# A helical minibinder against a YdhG-like protein

The starting design is an 86-residue minibinder that lays its second and third helices against a YdhG-like domain-containing protein from Bacteroidota. All structures and outcomes here are computed predictions, unconfirmed by experiment.

Target sequence: MKAKLSDQEQVTEHIQELEPSVGQIVETLRQIILSTDPEIGERIKWNNPSFYYTGEMKEFDPKEYKRDLIVMNLHKGRIMLVFPSGAKVNDQSGLLEGDYKDGRRIAVFKDTEDVQAKQGALQKIIVDWLELVDKE

Starting binder sequence: GLEEERREIERLLDRLLRVNEEAQQGGDLMEAEERIYRIADELQDVKDRIEAQPPSPEAQELIDYIDEVFDLAIEFIFAMFERRRR

Co-folded model of the target and the binder:
Amino acid sequence: MKAKLSDQEQVTEHIQELEPSVGQIVETLRQIILSTDPEIGERIKWNNPSFYYTGEMKEFDPKEYKRDLIVMNLHKGRIMLVFPSGAKVNDQSGLLEGDYKDGRRIAVFKDTEDVQAKQGALQKIIVDWLELVDKE
Amino acid sequence: GLEEERREIERLLDRLLRVNEEAQQGGDLMEAEERIYRIADELQDVKDRIEAQPPSPEAQELIDYIDEVFDLAIEFIFAMFERRRR
Repeated sequence: MKAKLSDQEQVTEHIQELEPSVGQIVETLRQIILSTDPEIGERIKWNNPSFYYTGEMKEFDPKEYKRDLIVMNLHKGRIMLVFPSGAKVNDQSGLLEGDYKDGRRIAVFKDTEDVQAKQGALQKIIVDWLELVDKE
Repeated sequence: GLEEERREIERLLDRLLRVNEEAQQGGDLMEAEERIYRIADELQDVKDRIEAQPPSPEAQELIDYIDEVFDLAIEFIFAMFERRRR
């Protein structure tokens, strides 16, 4: 039994256990997301890396997931970012896909070059989302 | 005490398998994905409650089980997503 790991250590360990080529892509995405704003935190959710707003917020029903920015879905080298409230962002780049009724949106990435090509759009979406968070 | 949590996990797995079966039989794939996302959120709530307790071998067994169900849910989501885009 390992000692209890911090959220950062859990994300790091999870990425290290991925196939190396996948881990490199995921780590690149992780750093792009975290570097966008100092109030972005990370944790494991749905058994994968996830990212959330760490700042002060007005009270909310925990089932509304208002802190959650991105949850990663990873499967057999396929990489998807899920934005639980992505519908709130006016994305003009086309990076966000899906017309889910509950407001979820997704973005897919196939390799490091694709991540680099989409970095600007991704960071713009994150910045816009952070401006929409119901802050105190 | 983690018997209620185990029953919750099993009910969520049963729901997940039924959603996937209905989707394979011609159900609405986007609606199926939304149902799986809701199942995943409920499953995360169970995991959070278990992790709030002192560590134990029983709690770890359930956490590992939950993580297996997450992996299956994610597999189904990718399969449905890729079918919708073709």

Binder helix 2 runs past the target loops bearing W46, Y65 and D99 through R104. Helix 3 stretches from target N47 across a strand surface that includes N73, R78, M80 and I106. Replacements are always in the binder, and each variant is made from and compared with the template, meaning the best design so far.

## The target loops around W46 and Y100

Q: What does D67N do in helix 3?

A: Predicted binding is about the same, and the starting design remains the template. Asparagine rests against target N47 as aspartate does, while binder E34 gains a contact with target D102. The charge at position 67 appears dispensable.

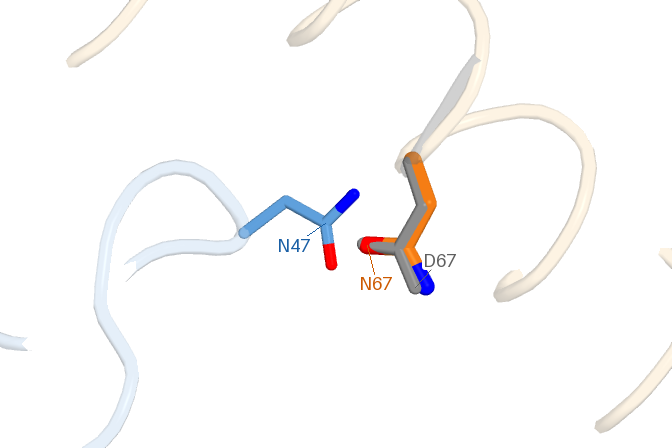
D67N beside target N47, with the old side chain in gray, the new one in orange and target residues in blue. In every panel, a dashed line is a polar contact in that particular model; the text counts only contacts that most of the models share.

Q: What follows from E34M+A40M, which puts methionines into helix 2?

A: This variant is a better predicted binder and becomes the template. Binder M34 gives up glutamate's hydrogen bond to the target K101 backbone, but lies against Y100, K101 and D102 without bringing a negative charge near D102. Binder M40 offers target W46 more surface than alanine does. Less repulsion or fuller packing could each help, and the pair does not separate them.

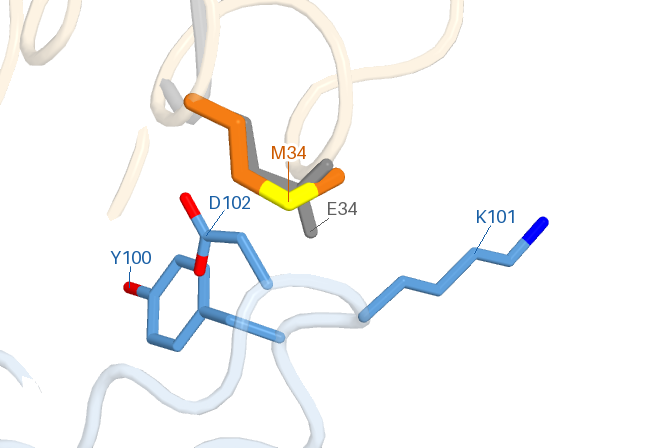
E34M with target Y100, K101 and D102.

Q: How does E33P+F81E fare, with a replacement in each contacting helix?

A: It is a poorer predicted binder. Binder P33 still touches target Y100 but loses the hydrogen bond to it. Binder E81 forms its own bond to Y100 and keeps target M80 and I106, though not V108, while binder E82 stops packing against target R78. Proline may strain the helix, or a charge may suit the nonpolar patch badly.

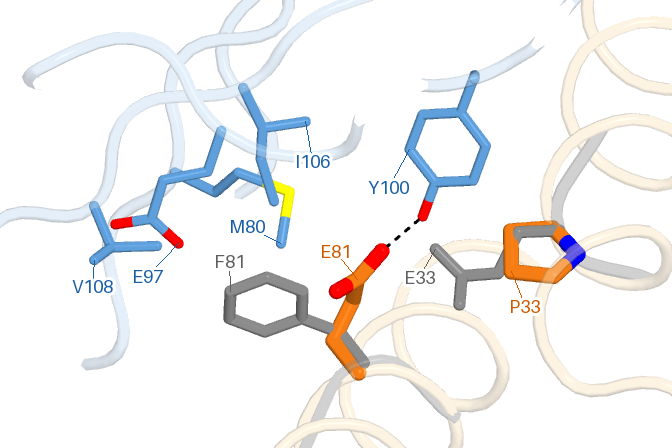
E33P+F81E with target M80, E97, Y100, I106 and V108.

Q: What happens when F70D trades a ring in helix 3 for an acid?

A: The result is a poorer predicted binder. Phenylalanine lies against target W46 and N47, whereas aspartate reaches only W46. A short, charged group is probably an unsuitable cover for tryptophan, and a new contact between binder M30 and target G98 does not make up the difference.

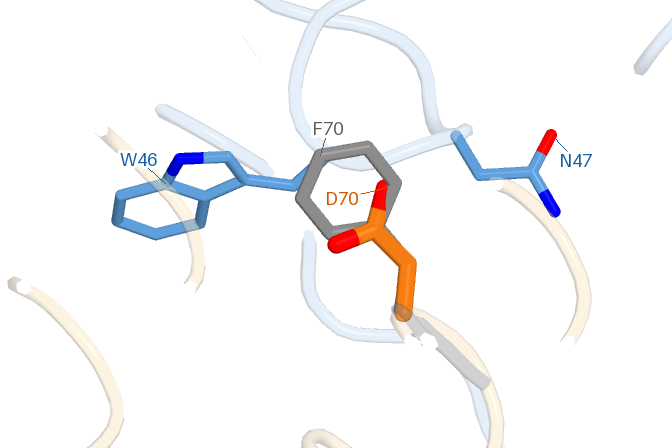
F70D with target W46 and N47.

Q: And F70L, at the same position?

A: Predicted binding holds level, so the template keeps F70. Leucine preserves the contacts with target W46 and N47. Set beside the aspartate result, this suggests that nonpolar bulk and reach matter more here than aromaticity.

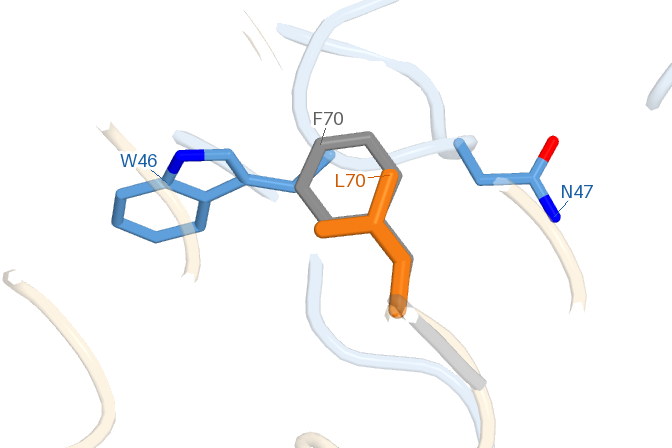
F70L with target W46 and N47.

## Along helix 3 and across to target Y100

Q: What comes of F81W+E82I, near the end of helix 3?

A: It is a comparable predicted binder and is not carried forward. Binder W81 retains target M80, I106 and V108 and adds a hydrogen bond to E97. Binder I82 loses the salt bridge to target R78 and only grazes it. Gain and loss may cancel, or both may be small.

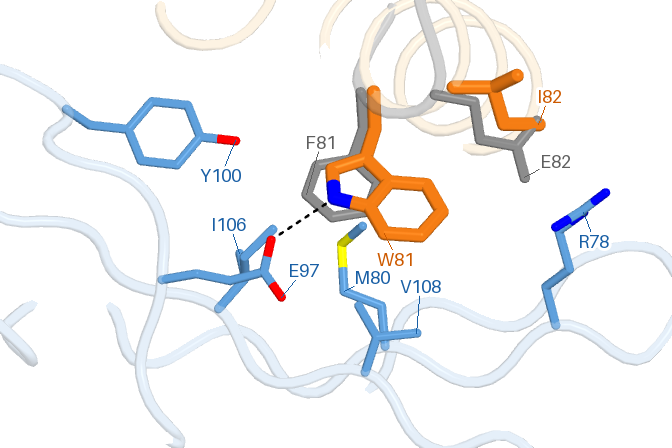
F81W+E82I with target R78, M80, E97, Y100, I106 and V108.

Q: What if that isoleucine has a different partner, in E33A+E82I?

A: This gives a poorer predicted binder. Binder A33 and I82 still touch target Y100 and R78, respectively, but without the hydrogen bond and salt bridge. The template's hydrogen bonds from binder Y37 to target N73 and from binder R84 to target Y100 also disappear. Since E82I is tolerated alongside F81W, suspicion falls on E33A, though it is not isolated.

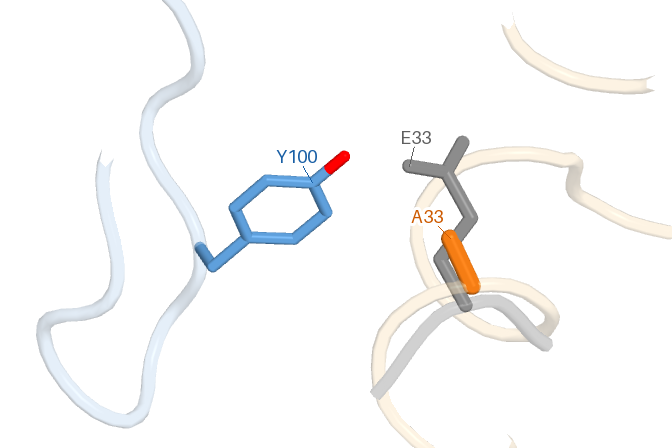
E33A with target Y100.

Q: How does the interface respond to D67W+D71V, which makes helix 3 more hydrophobic?

A: The variant is a far poorer predicted binder. Binder W67 keeps target N47 and reaches H14, but binder V71 loses the hydrogen bond to N47 and finds no lasting partner. Binder Q44 also leaves target K45, while binder D45 gains a salt bridge to target K63. The missing hydrogen bond and the tryptophan's bulk are both plausible causes.

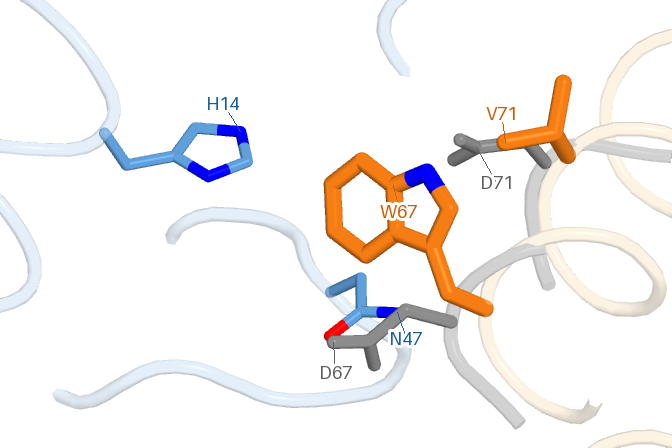
D67W+D71V with target H14 and N47.

Q: What is the effect of R84V, close to the binder's C terminus?

A: Predicted binding hardly moves, and R84 stays in the template. Arginine donates a hydrogen bond to target Y100, while valine makes no consistent contact. That bond seems to contribute little, as is common where water can take a partner's place.

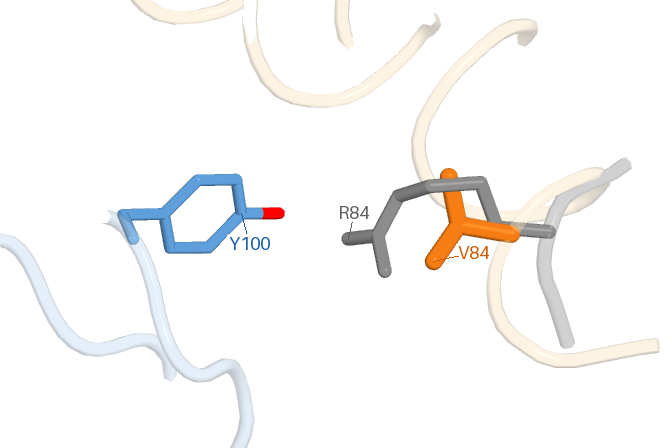
R84V with target Y100.

Q: What about shortening a nearby acid with E82D?

A: The two designs are similar predicted binders, so E82 remains. Aspartate keeps the salt bridge with target R78 but loses glutamate's packing against it. The extra length apparently adds little.

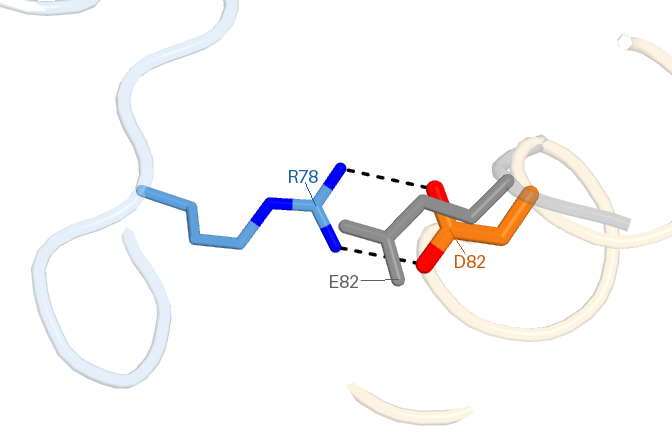
E82D with target R78.

## The central surface from target W46 to M80

Q: What happens when Y37F removes a hydroxyl from the middle of helix 2?

A: A better predicted binder results, and it becomes the template, carrying M34 and M40 with it. The ring loses its hydrogen bond to target N73, keeps target W46, V82 and R104, and adds Y100. Binder R38 gains a salt bridge to target D102 and binder F78 reaches target I79, while binder M34 leaves Y100. Perhaps the hydroxyl costs more to bury than its bond repays, and the ring settles better without it.

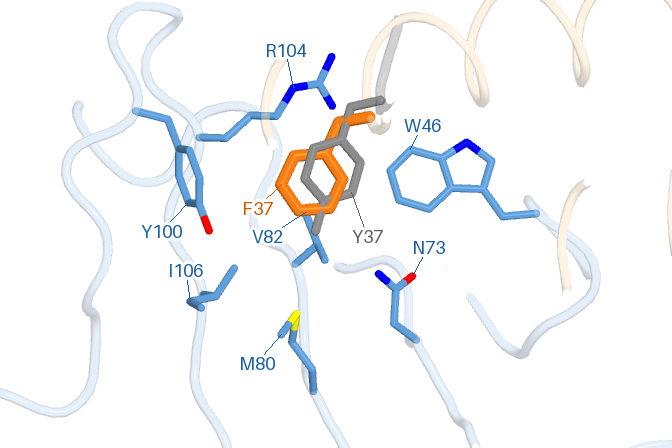
Y37F with target W46, N73, M80, V82, Y100, R104 and I106.

Q: One helical turn along, what does M40H do?

A: It makes a far poorer predicted binder. Histidine touches target W46 just as methionine does, and the only contact lost is between binder F78 and target L74. The contacts do not explain so large a drop, though a rigid, polar ring may be hard to bury here.

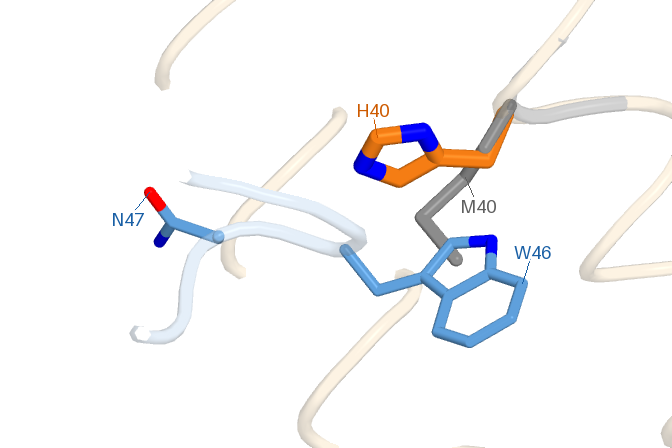
M40H with target W46 and N47, the old binder laid onto the new pose.

Q: How does F81N fare, putting a small amide opposite the target's strands?

A: Predicted binding is essentially unchanged, and the template stands. In this template, binder F81 touches target M80, E97, I106 and V108, while asparagine retains only M80. The ring's broad footprint therefore seems to overstate its importance.

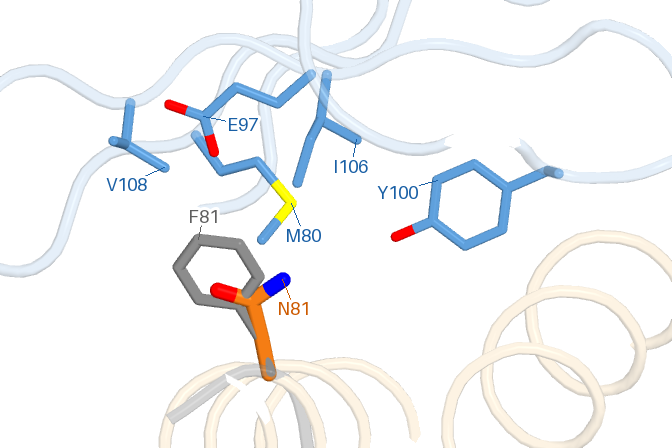
F81N with target M80, E97, Y100, I106 and V108.

Q: And if both neighbors change, as in F81L+E82Y?

A: This pair yields a far poorer predicted binder. Binder L81 leaves the ring's former partners for target Y100, and binder Y82 merely brushes target R78, with no salt bridge. Other variants tolerate changes at both positions, so releasing target M80 and R78 from this spot together may be the trouble. Neither replacement can be blamed alone.

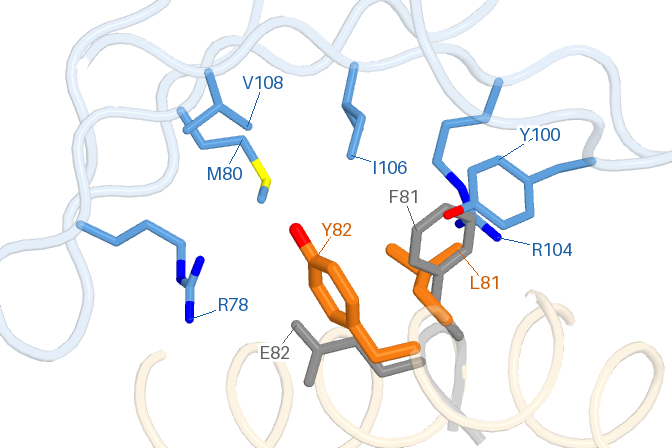
F81L+E82Y with target R78, M80, Y100, R104, I106 and V108, the old binder laid onto the new pose.

Q: Where does F81M land?

A: It is level with the template as a predicted binder, and F81 is kept. Methionine holds target M80 and I106 but not E97 or V108, and binder I77 slips away from M80. Like the tolerated tryptophan and asparagine, it keeps position 81 in touch with target M80.

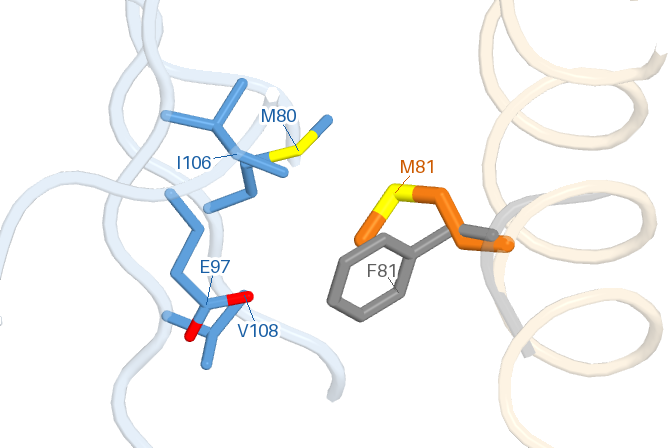
F81M with target M80, E97, I106 and V108.

## Around target W46 and N47, and out to Y100

Q: What do the chemically conservative replacements D41E+I74L produce?

A: They produce a poorer predicted binder. Binder E41 keeps the salt bridge to target R104 and adds one to K45, but loses aspartate's hydrogen bonds with W46 and Y65 and approaches the like charge of target D68. Binder L74 still meets target N73, yet binder R38, I77 and F78 lose their respective links to target D102, M80 and N73. Side-chain shape seems to matter at one or both sites.

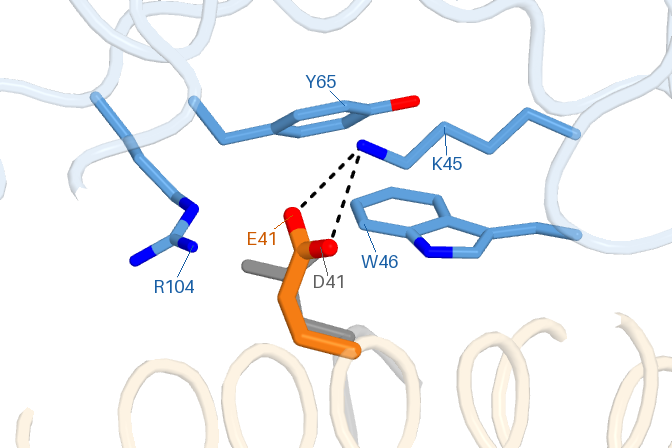
D41E with target K45, W46, Y65 and R104.

Q: How does D67N behave now that the template carries M34, F37 and M40?

A: Again predicted binding is about the same, and D67 stays. Asparagine maintains the contact with target N47, and binder D41 gains some packing against target W46. The charge appears unimportant in both backgrounds.

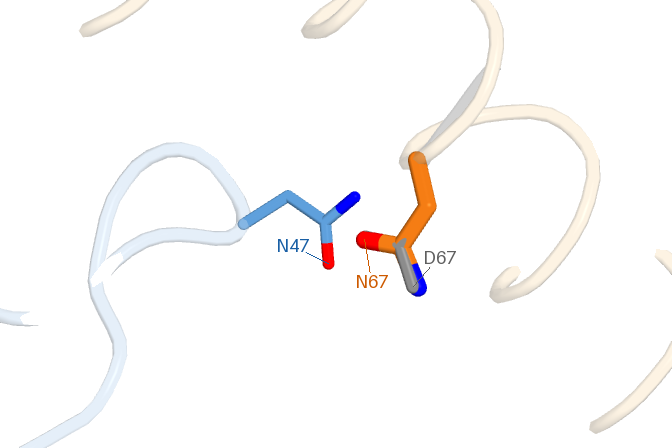
D67N with target N47.

Q: What follows when E33W+F70V enlarges one side chain and shrinks another?

A: The outcome is a far poorer predicted binder. Binder W33 spreads over target M80, Y100 and I106 but loses the hydrogen bond to Y100, while binder V70 keeps target W46 and loses N47. Binder F37 and R38 part from target Y100 and D102, although binder R84 gains a salt bridge to target D99. Tryptophan may displace its neighbors, valine may be too short, or both.

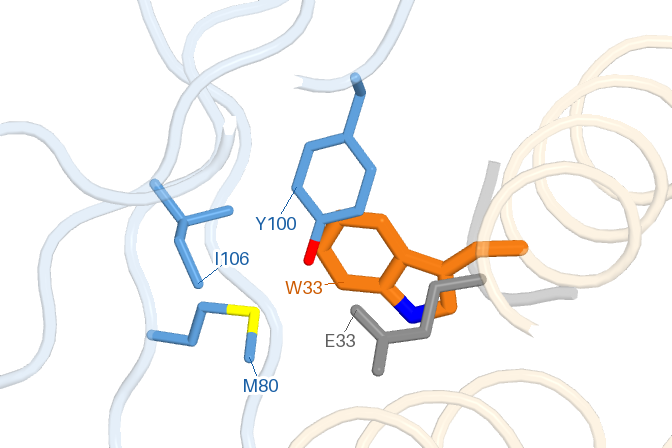
E33W with target M80, Y100 and I106.

Q: What does D71E+I74L do in the middle of helix 3?

A: It is a poorer predicted binder. Binder E71 keeps the hydrogen bond to target N47 and adds one to H75, and binder L74 adds a backbone hydrogen bond to its contact with target N73. However, binder I77 loses target M80, and binder F78 loses target N73 and L74. Similar losses accompany D41E+I74L, hinting that leucine disturbs the neighboring packing, though it is never tested alone.

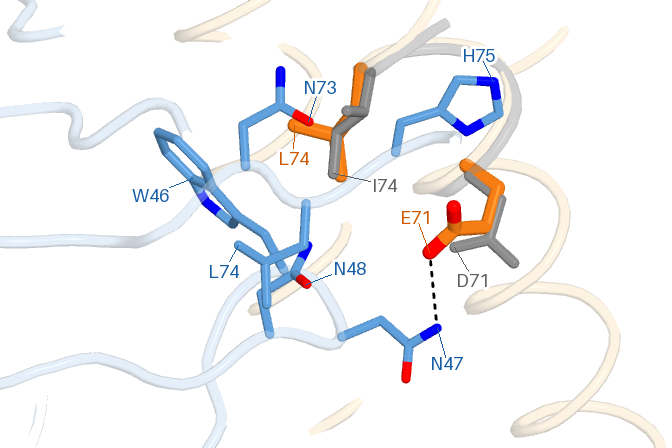
D71E+I74L with target W46, N47, N48, N73, L74 and H75.

## The whole interface

The best design overall carries E34M+Y37F+A40M and is a far better predicted binder than the start, with a confidently modelled interface.

Final binder sequence: GLEEERREIERLLDRLLRVNEEAQQGGDLMEAEMRIFRIMDELQDVKDRIEAQPPSPEAQELIDYIDEVFDLAIEFIFAMFERRRR

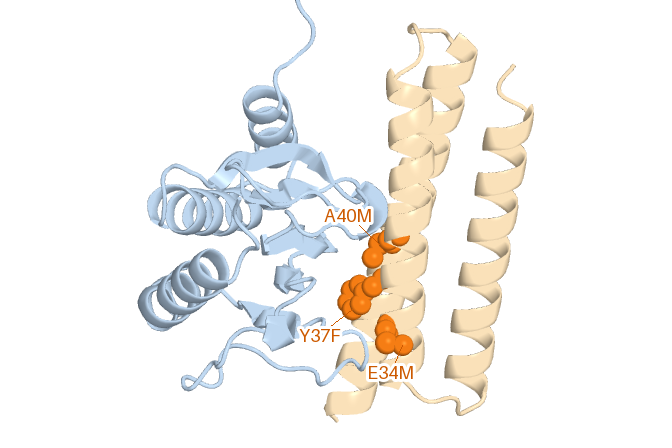
The final complex, with the target in pale blue, the binder in pale orange and side chains that differ from the start as orange spheres.

The predictions favor a nonpolar cluster around target W46: phenylalanine at binder position 37, methionine at 40, and phenylalanine or leucine at 70. They also favor methionine over glutamate at binder position 34, beside target D102, although that gain is shared with A40M.

Around this cluster, they favor keeping binder E33 for target Y100, binder D41 for target W46, Y65 and R104, and binder D71 for target N47, with binder I74 against the strands. That evidence comes from paired replacements. Binder F78 covers much of the strand surface but is never varied. Binder positions 67, 81, 82 and 84 allow more freedom, with every tolerated residue at 81 still touching target M80.

The clearest things to avoid are histidine at binder position 40 and aspartate at 70. The pairs D67W+D71V, F81L+E82Y and E33W+F70V also carry large predicted penalties, and each brings in a bulky aromatic residue while giving up a hydrogen bond or salt bridge. In these models, the target prefers nonpolar side chains fitted around its W46, with the binder's surrounding acids at 33, 41 and 71 left in place.